Tuning an antibody Fv against a peptidase S12 Pab87-related C-terminal domain

The most distinctive residue of this site is a glutamine on a strand, whose amide can both donate and accept hydrogen bonds, with hydrophobic side chains on one hand and a glycine-rich loop on the other. It belongs to a Bacteroidota protein containing a peptidase S12 Pab87-related C-terminal domain, and the sequence here may be just one domain of it. All structures and binding outcomes below are computed predictions, not assay measurements.

Target: MLDQYIGVYSSNQVPIKLTITKSGHTLIVQATGQAANQLEPSEKDTFKLEKAGIVLSFDPQEKTMVLKQGGGEFTFTKE

Starting Fv: VH: EVQLQESGPSLVKPSQTLSLTCSVTGDSVTNDGWSWIRKFPGNKLEYMGYIDDDGDTNYHPSLKSRISITRDTSKNQYYLQLNSVTTEDTATYYCASDDSFVWGAGTTVTVSS VL: DIVLTQSPATLSVTPGDSVSLSCRASQSIIVALHWYQQKSHESPRLLIKYLSQRDSGIPSRFSGSGSGTDFTLSINSVETEDFGMYFCQQNNDDPWTFGGGTKLEIK

The two are predicted to dock like this:
């Protein structure tokens, strides 16, 4: 159920927000002011954008999400 | 602490192959991705390509027909081979660690008759 | 290819001035934007990784920020050792690319 991931996520580690929305059965990620991208499911609570080497790992109960990109790892919290 | 050092010729003739070595210390060449980057006269920087921790390569599309990046895990080195060089390949060549963002000192290669 | 457009090409300042260097990405890079300094006869030195994270040993007068796909390197109170070239770089999408650079020079 994708609705549990929807929201605006922010981080103390980087100055951008990530907005997660749903289109049909697909999650969409958008960094504020950037183009939106479709995510591909991977494992439970985990989605990726292979083109950019991005992995998003959600914890719906804690309302957090971890972004991995380019060897970096960043924790976001749902607003 | 990762350190990188480029070595190879400083002068190569047009149409020949440029071959450079990057010697890695302080980490294994299998533990990171490793890049070749060059700086042209005029301060333009270009990622030429990289070899990842699995040994898979990714090359800049404009170089793909003439570039090869390889590694030797027993020597802890990785290599650049650039075929069919022209004077436009004159640049300072750097090796770099992709995860630690550490660069070598660079080696200047002139392509000239 | 993702194009990174840096402006201005040259910035002439007096030590003690505060400056901002711009880098605009042609496509989304999420957080994969980094800043390097290169002084004459040296290799590039990482200043800021992932938009705003200073690398170890980088003075606090350097900071990175961004809005949309417009990213900024700020230098608060430029010191004489800061003159040189500054490049932004992205590793979001292949091929990885650099901006054209900004030369910071003494006025």
């Amino acid at each position: 159920m994708l609705d549990q991931y929807i929201g605006v996520y922010s981080s103390n580690q980087v100055p951008i927000k990530l907005t997660i929305t749903k289109s049909g059965h697909t999650l969409i990620v958008q960094a504020t002011g950037q183009a939106a991208n479709q995510l591909e499911p991977s494992e439970k609570d985990t989605f990726k954008l292979e083109k950019a080497g991005i992995v998003l790992s959600f914890d719906p109960q804690e309302k957090t999400m971890v972004l991995k990109q380019g060897g970096g790892e960043f924790t976001f919290t749902k607003e | 602490e990762v350190q990188l050092q480029e070595s190879g010729p400083s002068l190569v003739k047009p149409s020949q192959t440029l071959s450079l070595t990057c010697s890695v210390t302080g980490d294994s060449v299998t533990n990171d991705g490793w890049s070749w980057i060059r700086k042209f006269p005029g301060n333009k920087l270009e990622y030429m390509g990289y070899i990842d921790d699995d040994g898979d390569t990714n090359y800049h599309p404009s170089l793909k027909s003439r570039i090869s990046i390889t590694r030797d895990t027993s020597k802890n080195q990785y290599y650049l081979q650039l075929n069919s060089v022209t004077t436009e390949d004159t640049a300072t060549y750097y090796c770099a660690s992709d995860d630690s963002f550490v660069w070598g000192a660079g080696t200047t290669v002139t392509v000239s008759s | 290819d993702i194009v990174l457009t840096q402006s201005p090409a040259t910035l002439s300042v007096t030590p003690g001035d505060s400056v901002s260097l711009s880098c605009r990405a042609s496509q989304s890079i999420i957080v994969a934007l980094h800043w390097y300094q290169q002084k004459s006869h040296e290799s590039p030195r990482l200043l800021i990784k992932y938009l705003s994270q200073r690398d170890s040993g980088i003075p606090s007068r350097f900071s990175g920020s961004g809005s949309g796909t417009d990213f900024t390197l700020s230098i608060n109170s430029v010191e004489t050792e800061d003159f040189g070239m500054y490049f932004c770089q992205q590793n979001n999408d292949d091929p990885w690319t650099f901006g054209g650079g900004t030369k910071l020079e003494i006025k």

Numbering runs sequentially along each chain. H: and L: mark the antibody's heavy and light chains, and residues without a prefix belong to the target.

That glutamine is Gln69, and at the start only the light chain makes steady contact. In CDR-L1, L:Val31 lies against Val14, Ile16, Leu67 and Phe74, with a backbone hydrogen bond to Gln69, while L:Ser28 through L:Ile30 reach Gln34. CDR-L2 runs from Gln13 and Pro15 to the glycine loop, and CDR-L3 hydrogen bonds to Gln69 through L:Asn92. Each candidate is compared with the parent, meaning the best design so far.

With L:N91H, the modelled interaction is about the same. This CDR-L3 asparagine only grazes Gly70, whereas histidine rests against it. A ring can lie close to a glycine, but the added contact apparently brings little, so the parent stays.

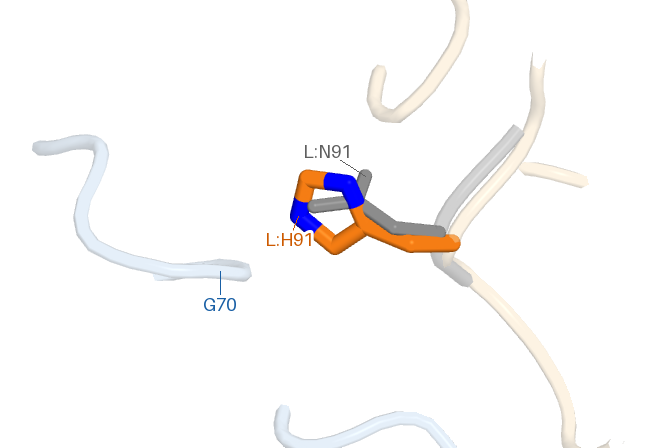
L:N91H beside Gly70, with the old side chain in gray, the new one in orange and the target in blue. Here and below, any dashes link polar atoms that lie close in one sampled model; a bond that most other predictions lack is treated as absent in the text.

L:S28T also leaves the modelled interaction essentially level. Serine in CDR-L1 touches and hydrogen bonds to Gln34. Threonine keeps the touch without the bond, and L:Asn92 settles against Gln69. Either the bond is worth little or the changes offset each other. Serine is retained.

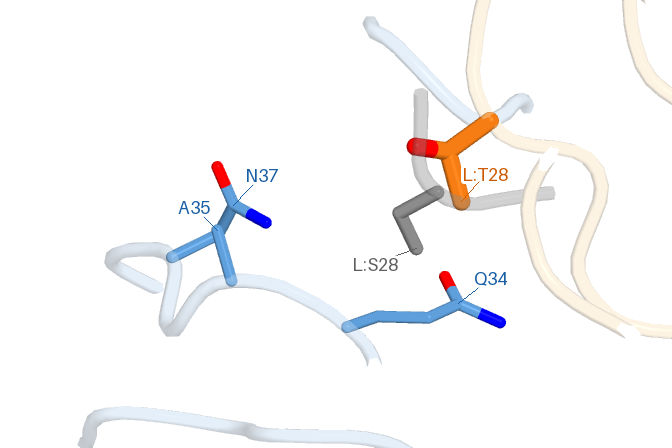
L:S28T with Gln34, Ala35 and Asn37.

L:N92Q makes the modelled interaction stronger. Asparagine already hydrogen bonds to Gln69, and glutamine keeps that bond while also lying against Gln69 and Ala52. The extra methylene probably adds nonpolar contact without giving up the amide. This candidate becomes the parent.

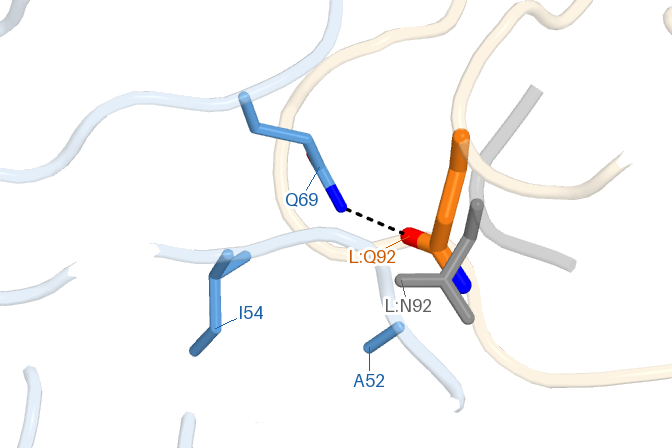
L:N92Q with Ala52, Ile54 and Gln69.

For H:V29I, the modelled interaction hardly moves. Neither valine nor isoleucine at this CDR-H1 position has a lasting contact with the target, so the extra carbon has nothing there to cover. It is not carried forward.

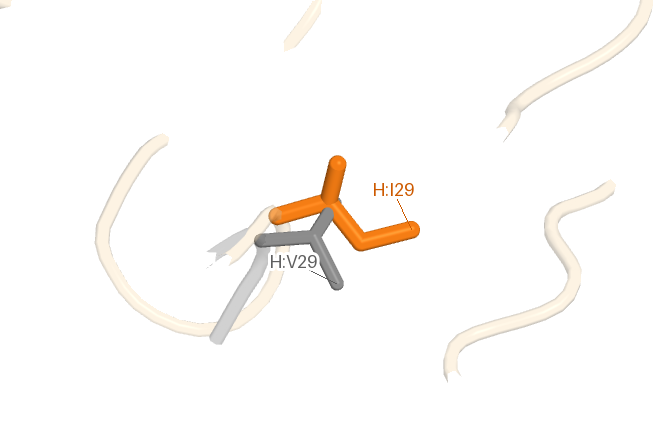
H:V29I, with no target residue near enough to draw.

The modelled interaction is likewise much the same with L:D55E. This CDR-L2 position keeps its negative charge, and the longer side chain still finds no steady partner on the target. Aspartate stays.

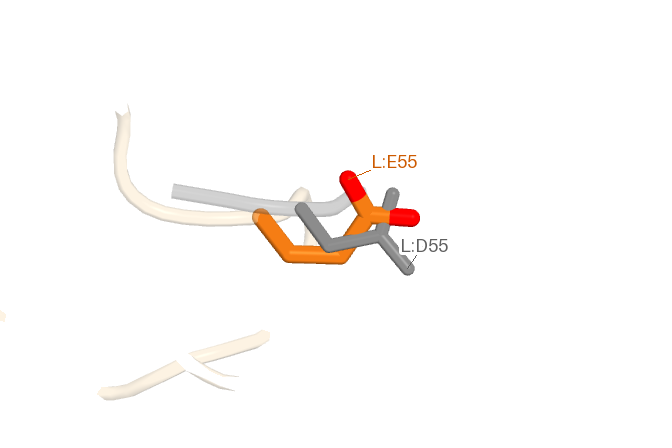
L:D55E, with no target residue within drawing range.

The pair L:I30L/Q53N gives a stronger modelled interaction. Isoleucine in CDR-L1 meets only Ile54, while leucine reaches Ile16 and Leu67 too. In CDR-L2, the shorter asparagine preserves glutamine's hydrogen bond to the Gln13 backbone, and elsewhere L:Ser28 eases away from Gln34. Moving the branch point outward plausibly gives leucine a better fit in the hydrophobic patch, but neither mutation is tested alone, so the credit is shared. Both join the parent.

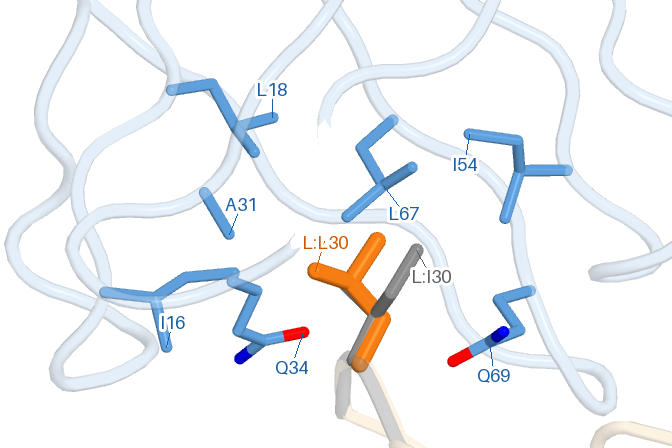
L:I30L among Ile16, Ile54, Leu67 and their neighbours.

Under L:Y50F/Q92E, the modelled interaction gets much weaker, and no reliable placement emerges. In the parent, the CDR-L2 tyrosine leans on Gly72 and Phe74 and hydrogen bonds to the backbone of Gly70 and Gly72, while L:Gln92 bonds to Gln69. Phenylalanine lacks the hydroxyl, and glutamate replaces a neutral amide with a charge that cannot donate a hydrogen bond. Either could be responsible, and both are dropped.

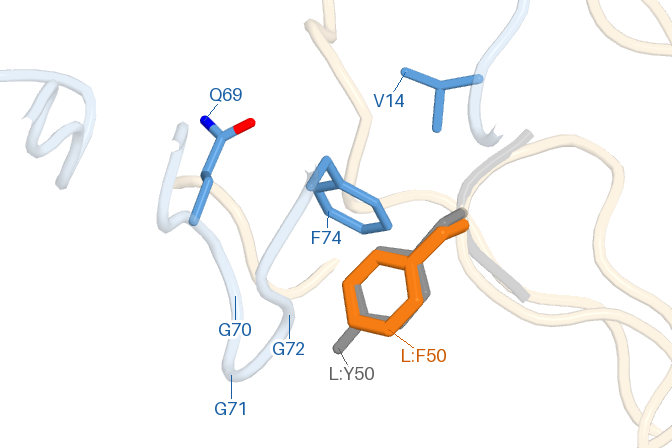
L:Y50F beside Phe74 and the loop from Gly70 to Gly72.

L:I29A/A32I weakens the modelled interaction sharply, again leaving the pose uncertain. By now L:Ile29 only brushes Gln34, but it may support CDR-L1 from within. L:Ala32 sits against Gln69 and hydrogen bonds to it through the backbone, so a branched side chain could crowd that approach. The two effects cannot be separated, and the parent stands.

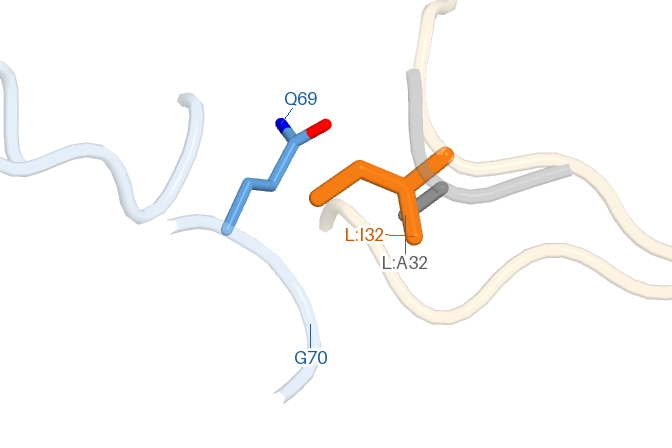
L:A32I near Gln69 and Gly70, with the candidate overlaid on the parent's pose.

After L:L51F, the modelled interaction is far weaker. The CDR-L2 leucine rests on Pro15, whereas phenylalanine ends up against Gln30 with the antibody docked differently. Aromatic rings often pair well with proline, but this one may be too bulky for the original arrangement. Leucine is kept.

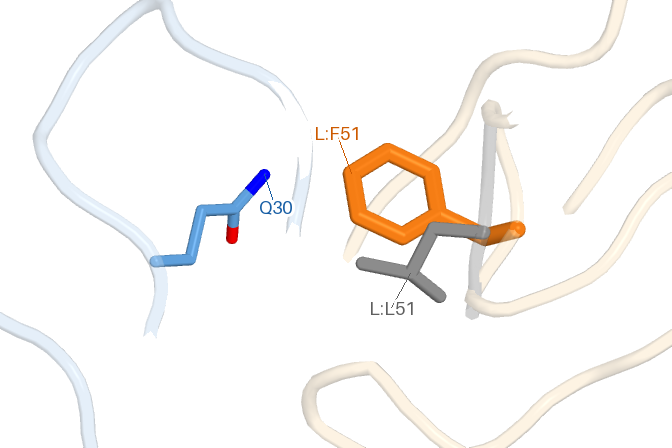
L:L51F near Gln30, with the parent overlaid on the candidate's pose.

L:L30M produces a much weaker modelled interaction. Leucine nestles among Ile16, Ile54 and Leu67, while methionine touches Thr21 in a different binding pose. Both are greasy and similar in size, which suggests that the patch prefers a compact, branched shape to a flexible chain. The parent is unchanged.

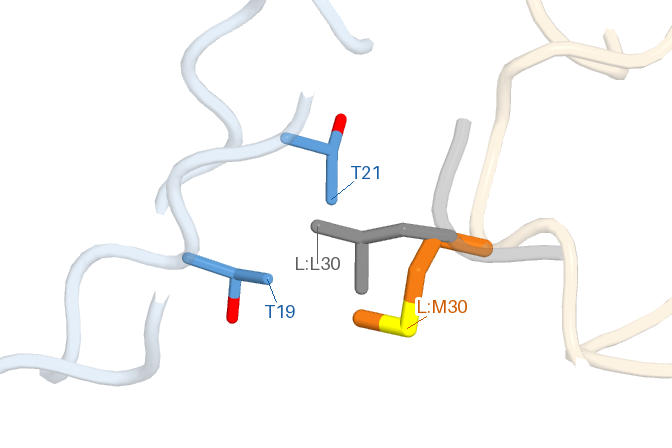
L:L30M near Thr19 and Thr21, with the parent superimposed on the candidate's pose.

With L:D93S, the modelled interaction gets stronger. The CDR-L3 aspartate only skims Lys51 and Ala52, with no steady salt bridge despite the nearby lysine. Serine hydrogen bonds to the Lys51 backbone instead. A small hydroxyl can probably approach the main chain more easily than a heavily hydrated carboxylate. The parent now carries serine.

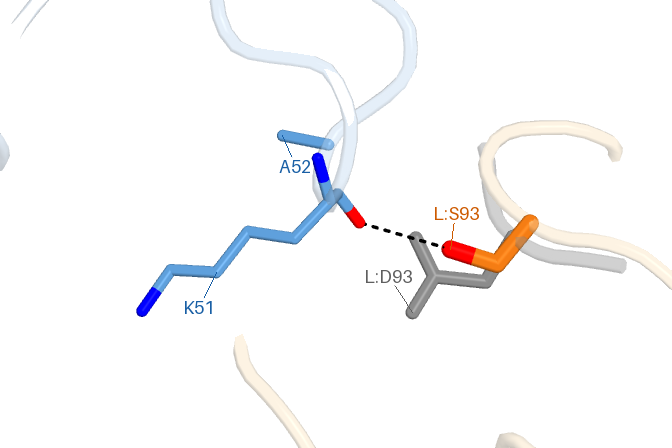
L:D93S beside Lys51 and Ala52.

L:Q92I leaves the modelled interaction far weaker. Isoleucine still touches Ala52 and Gln69 and adds Gly53, but it cannot make glutamine's hydrogen bond to Gln69, and the neighbouring bond from L:Ser93 to Lys51 goes too. Nonpolar contact seems a poor substitute for the amide, so glutamine remains.

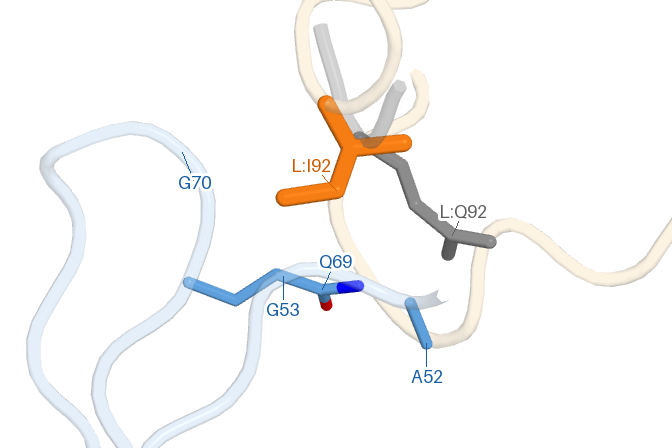
L:Q92I with Ala52, Gly53, Gln69 and Gly70.

The modelled interaction gets considerably weaker with L:S93F. Phenylalanine lies across Lys51 and Ala52, giving up serine's hydrogen bond to the backbone. Taken with aspartate, this suggests that the position wants a small, neutral hydrogen bond donor. Serine stays.

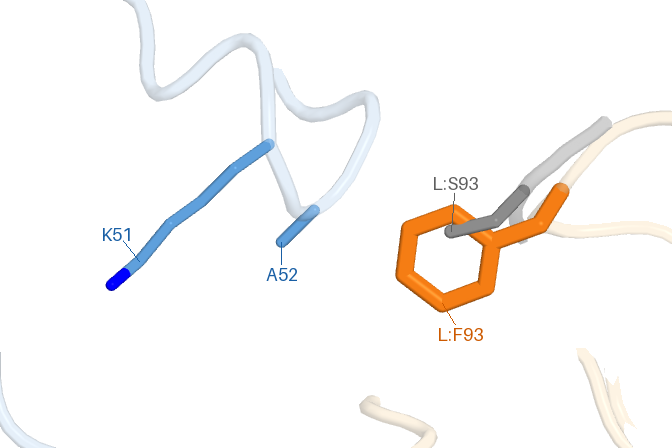
L:S93F next to Lys51 and Ala52.

L:V31E/A32S makes the modelled interaction much weaker, with no dependable pose. Valine is surrounded by Val14, Ile16, Leu67 and Phe74, where burying a carboxylate should be costly. Serine also adds polarity where alanine fits against Gln69. The charge is the likelier culprit on chemical grounds, though the pair cannot prove it. Neither is kept.

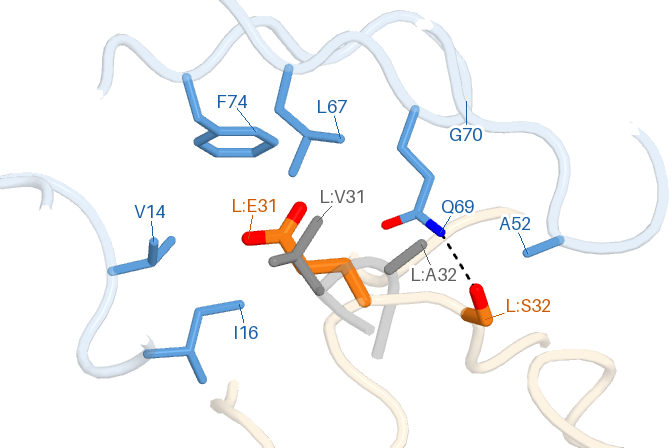
L:V31E/A32S with Val14, Ile16, Leu67, Gln69 and Phe74.

For L:L30W, the modelled interaction is weaker. Tryptophan keeps leucine's contacts with Ile54 and Leu67, loses Ile16, and spreads to Leu18, Val29, Ala31, Gln34, Leu49 and Ala52, with a backbone hydrogen bond to Gln34. L:Ser28, L:Ile29 and L:Ser52 gain contacts too. CDR-L3 loses ground, however: L:Asn91 leaves Gly70, L:Gln92 no longer lies against Gln69, and L:Ser93 loses its bond to Lys51. The large ring seems to gain surface by shifting the neighbouring loop, and leucine is retained.

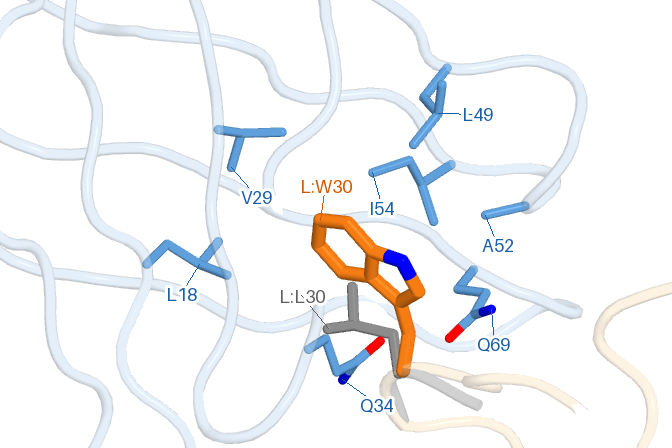
L:L30W among Leu18, Val29, Gln34, Leu49, Ala52 and Ile54.

L:S28N weakens the modelled interaction greatly. The parent's serine has only a glancing contact with Gln34, and asparagine has no steady contact at all in a complex that docks differently. The contacts do not explain so large a loss, especially as threonine is tolerated in an earlier parent. The mutation is dropped.

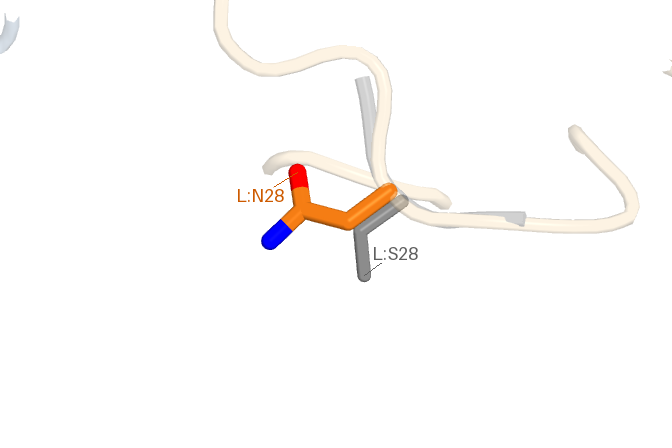
L:S28N with the parent overlaid on the candidate's pose and no target residue close enough to draw.

The best design overall is the starting Fv plus L:I30L/Q53N/N92Q/D93S. Its modelled interaction is far stronger than at the start, and its interface is confidently predicted.

Final Fv: VH: EVQLQESGPSLVKPSQTLSLTCSVTGDSVTNDGWSWIRKFPGNKLEYMGYIDDDGDTNYHPSLKSRISITRDTSKNQYYLQLNSVTTEDTATYYCASDDSFVWGAGTTVTVSS VL: DIVLTQSPATLSVTPGDSVSLSCRASQSILVALHWYQQKSHESPRLLIKYLSNRDSGIPSRFSGSGSGTDFTLSINSVETEDFGMYFCQQNQSDPWTFGGGTKLEIK

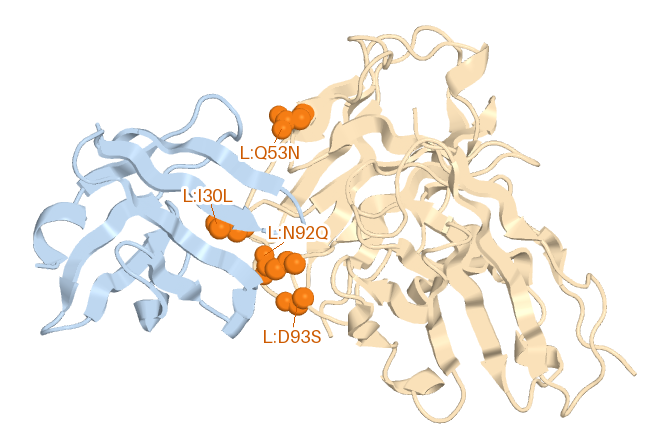
The whole final complex, with the target in pale blue, the binder in pale orange and the changed side chains as orange spheres.

The predictions favor a light-chain interface that fills the hydrophobic patch and surrounds Gln69 with neutral hydrogen bonding partners. L:Leu30 supplies a compact, branched side chain for Ile16, Ile54 and Leu67. L:Val31 and L:Ala32 stay small and nonpolar with their backbones bonded to Gln69, and L:Gln92 adds an amide with enough reach to touch Ala52 as well. Around the edge, the favored design meets the target's backbone with polar groups: L:Tyr50 and L:Asn91 at the glycine loop, L:Asn53 at Gln13 and a small L:Ser93 at Lys51. L:Leu51 covers Pro15.

The predictions argue against aromatic bulk at L:30, L:51 and L:93, methionine at L:30, isoleucine at L:92 and asparagine at L:28. Added charge at L:31 or L:92, bulk at L:32 and loss of the L:Tyr50 hydroxyl also look risky, though each is seen only alongside another mutation. More contact is not enough if it costs the hydrogen bonds that hold CDR-L3 in place.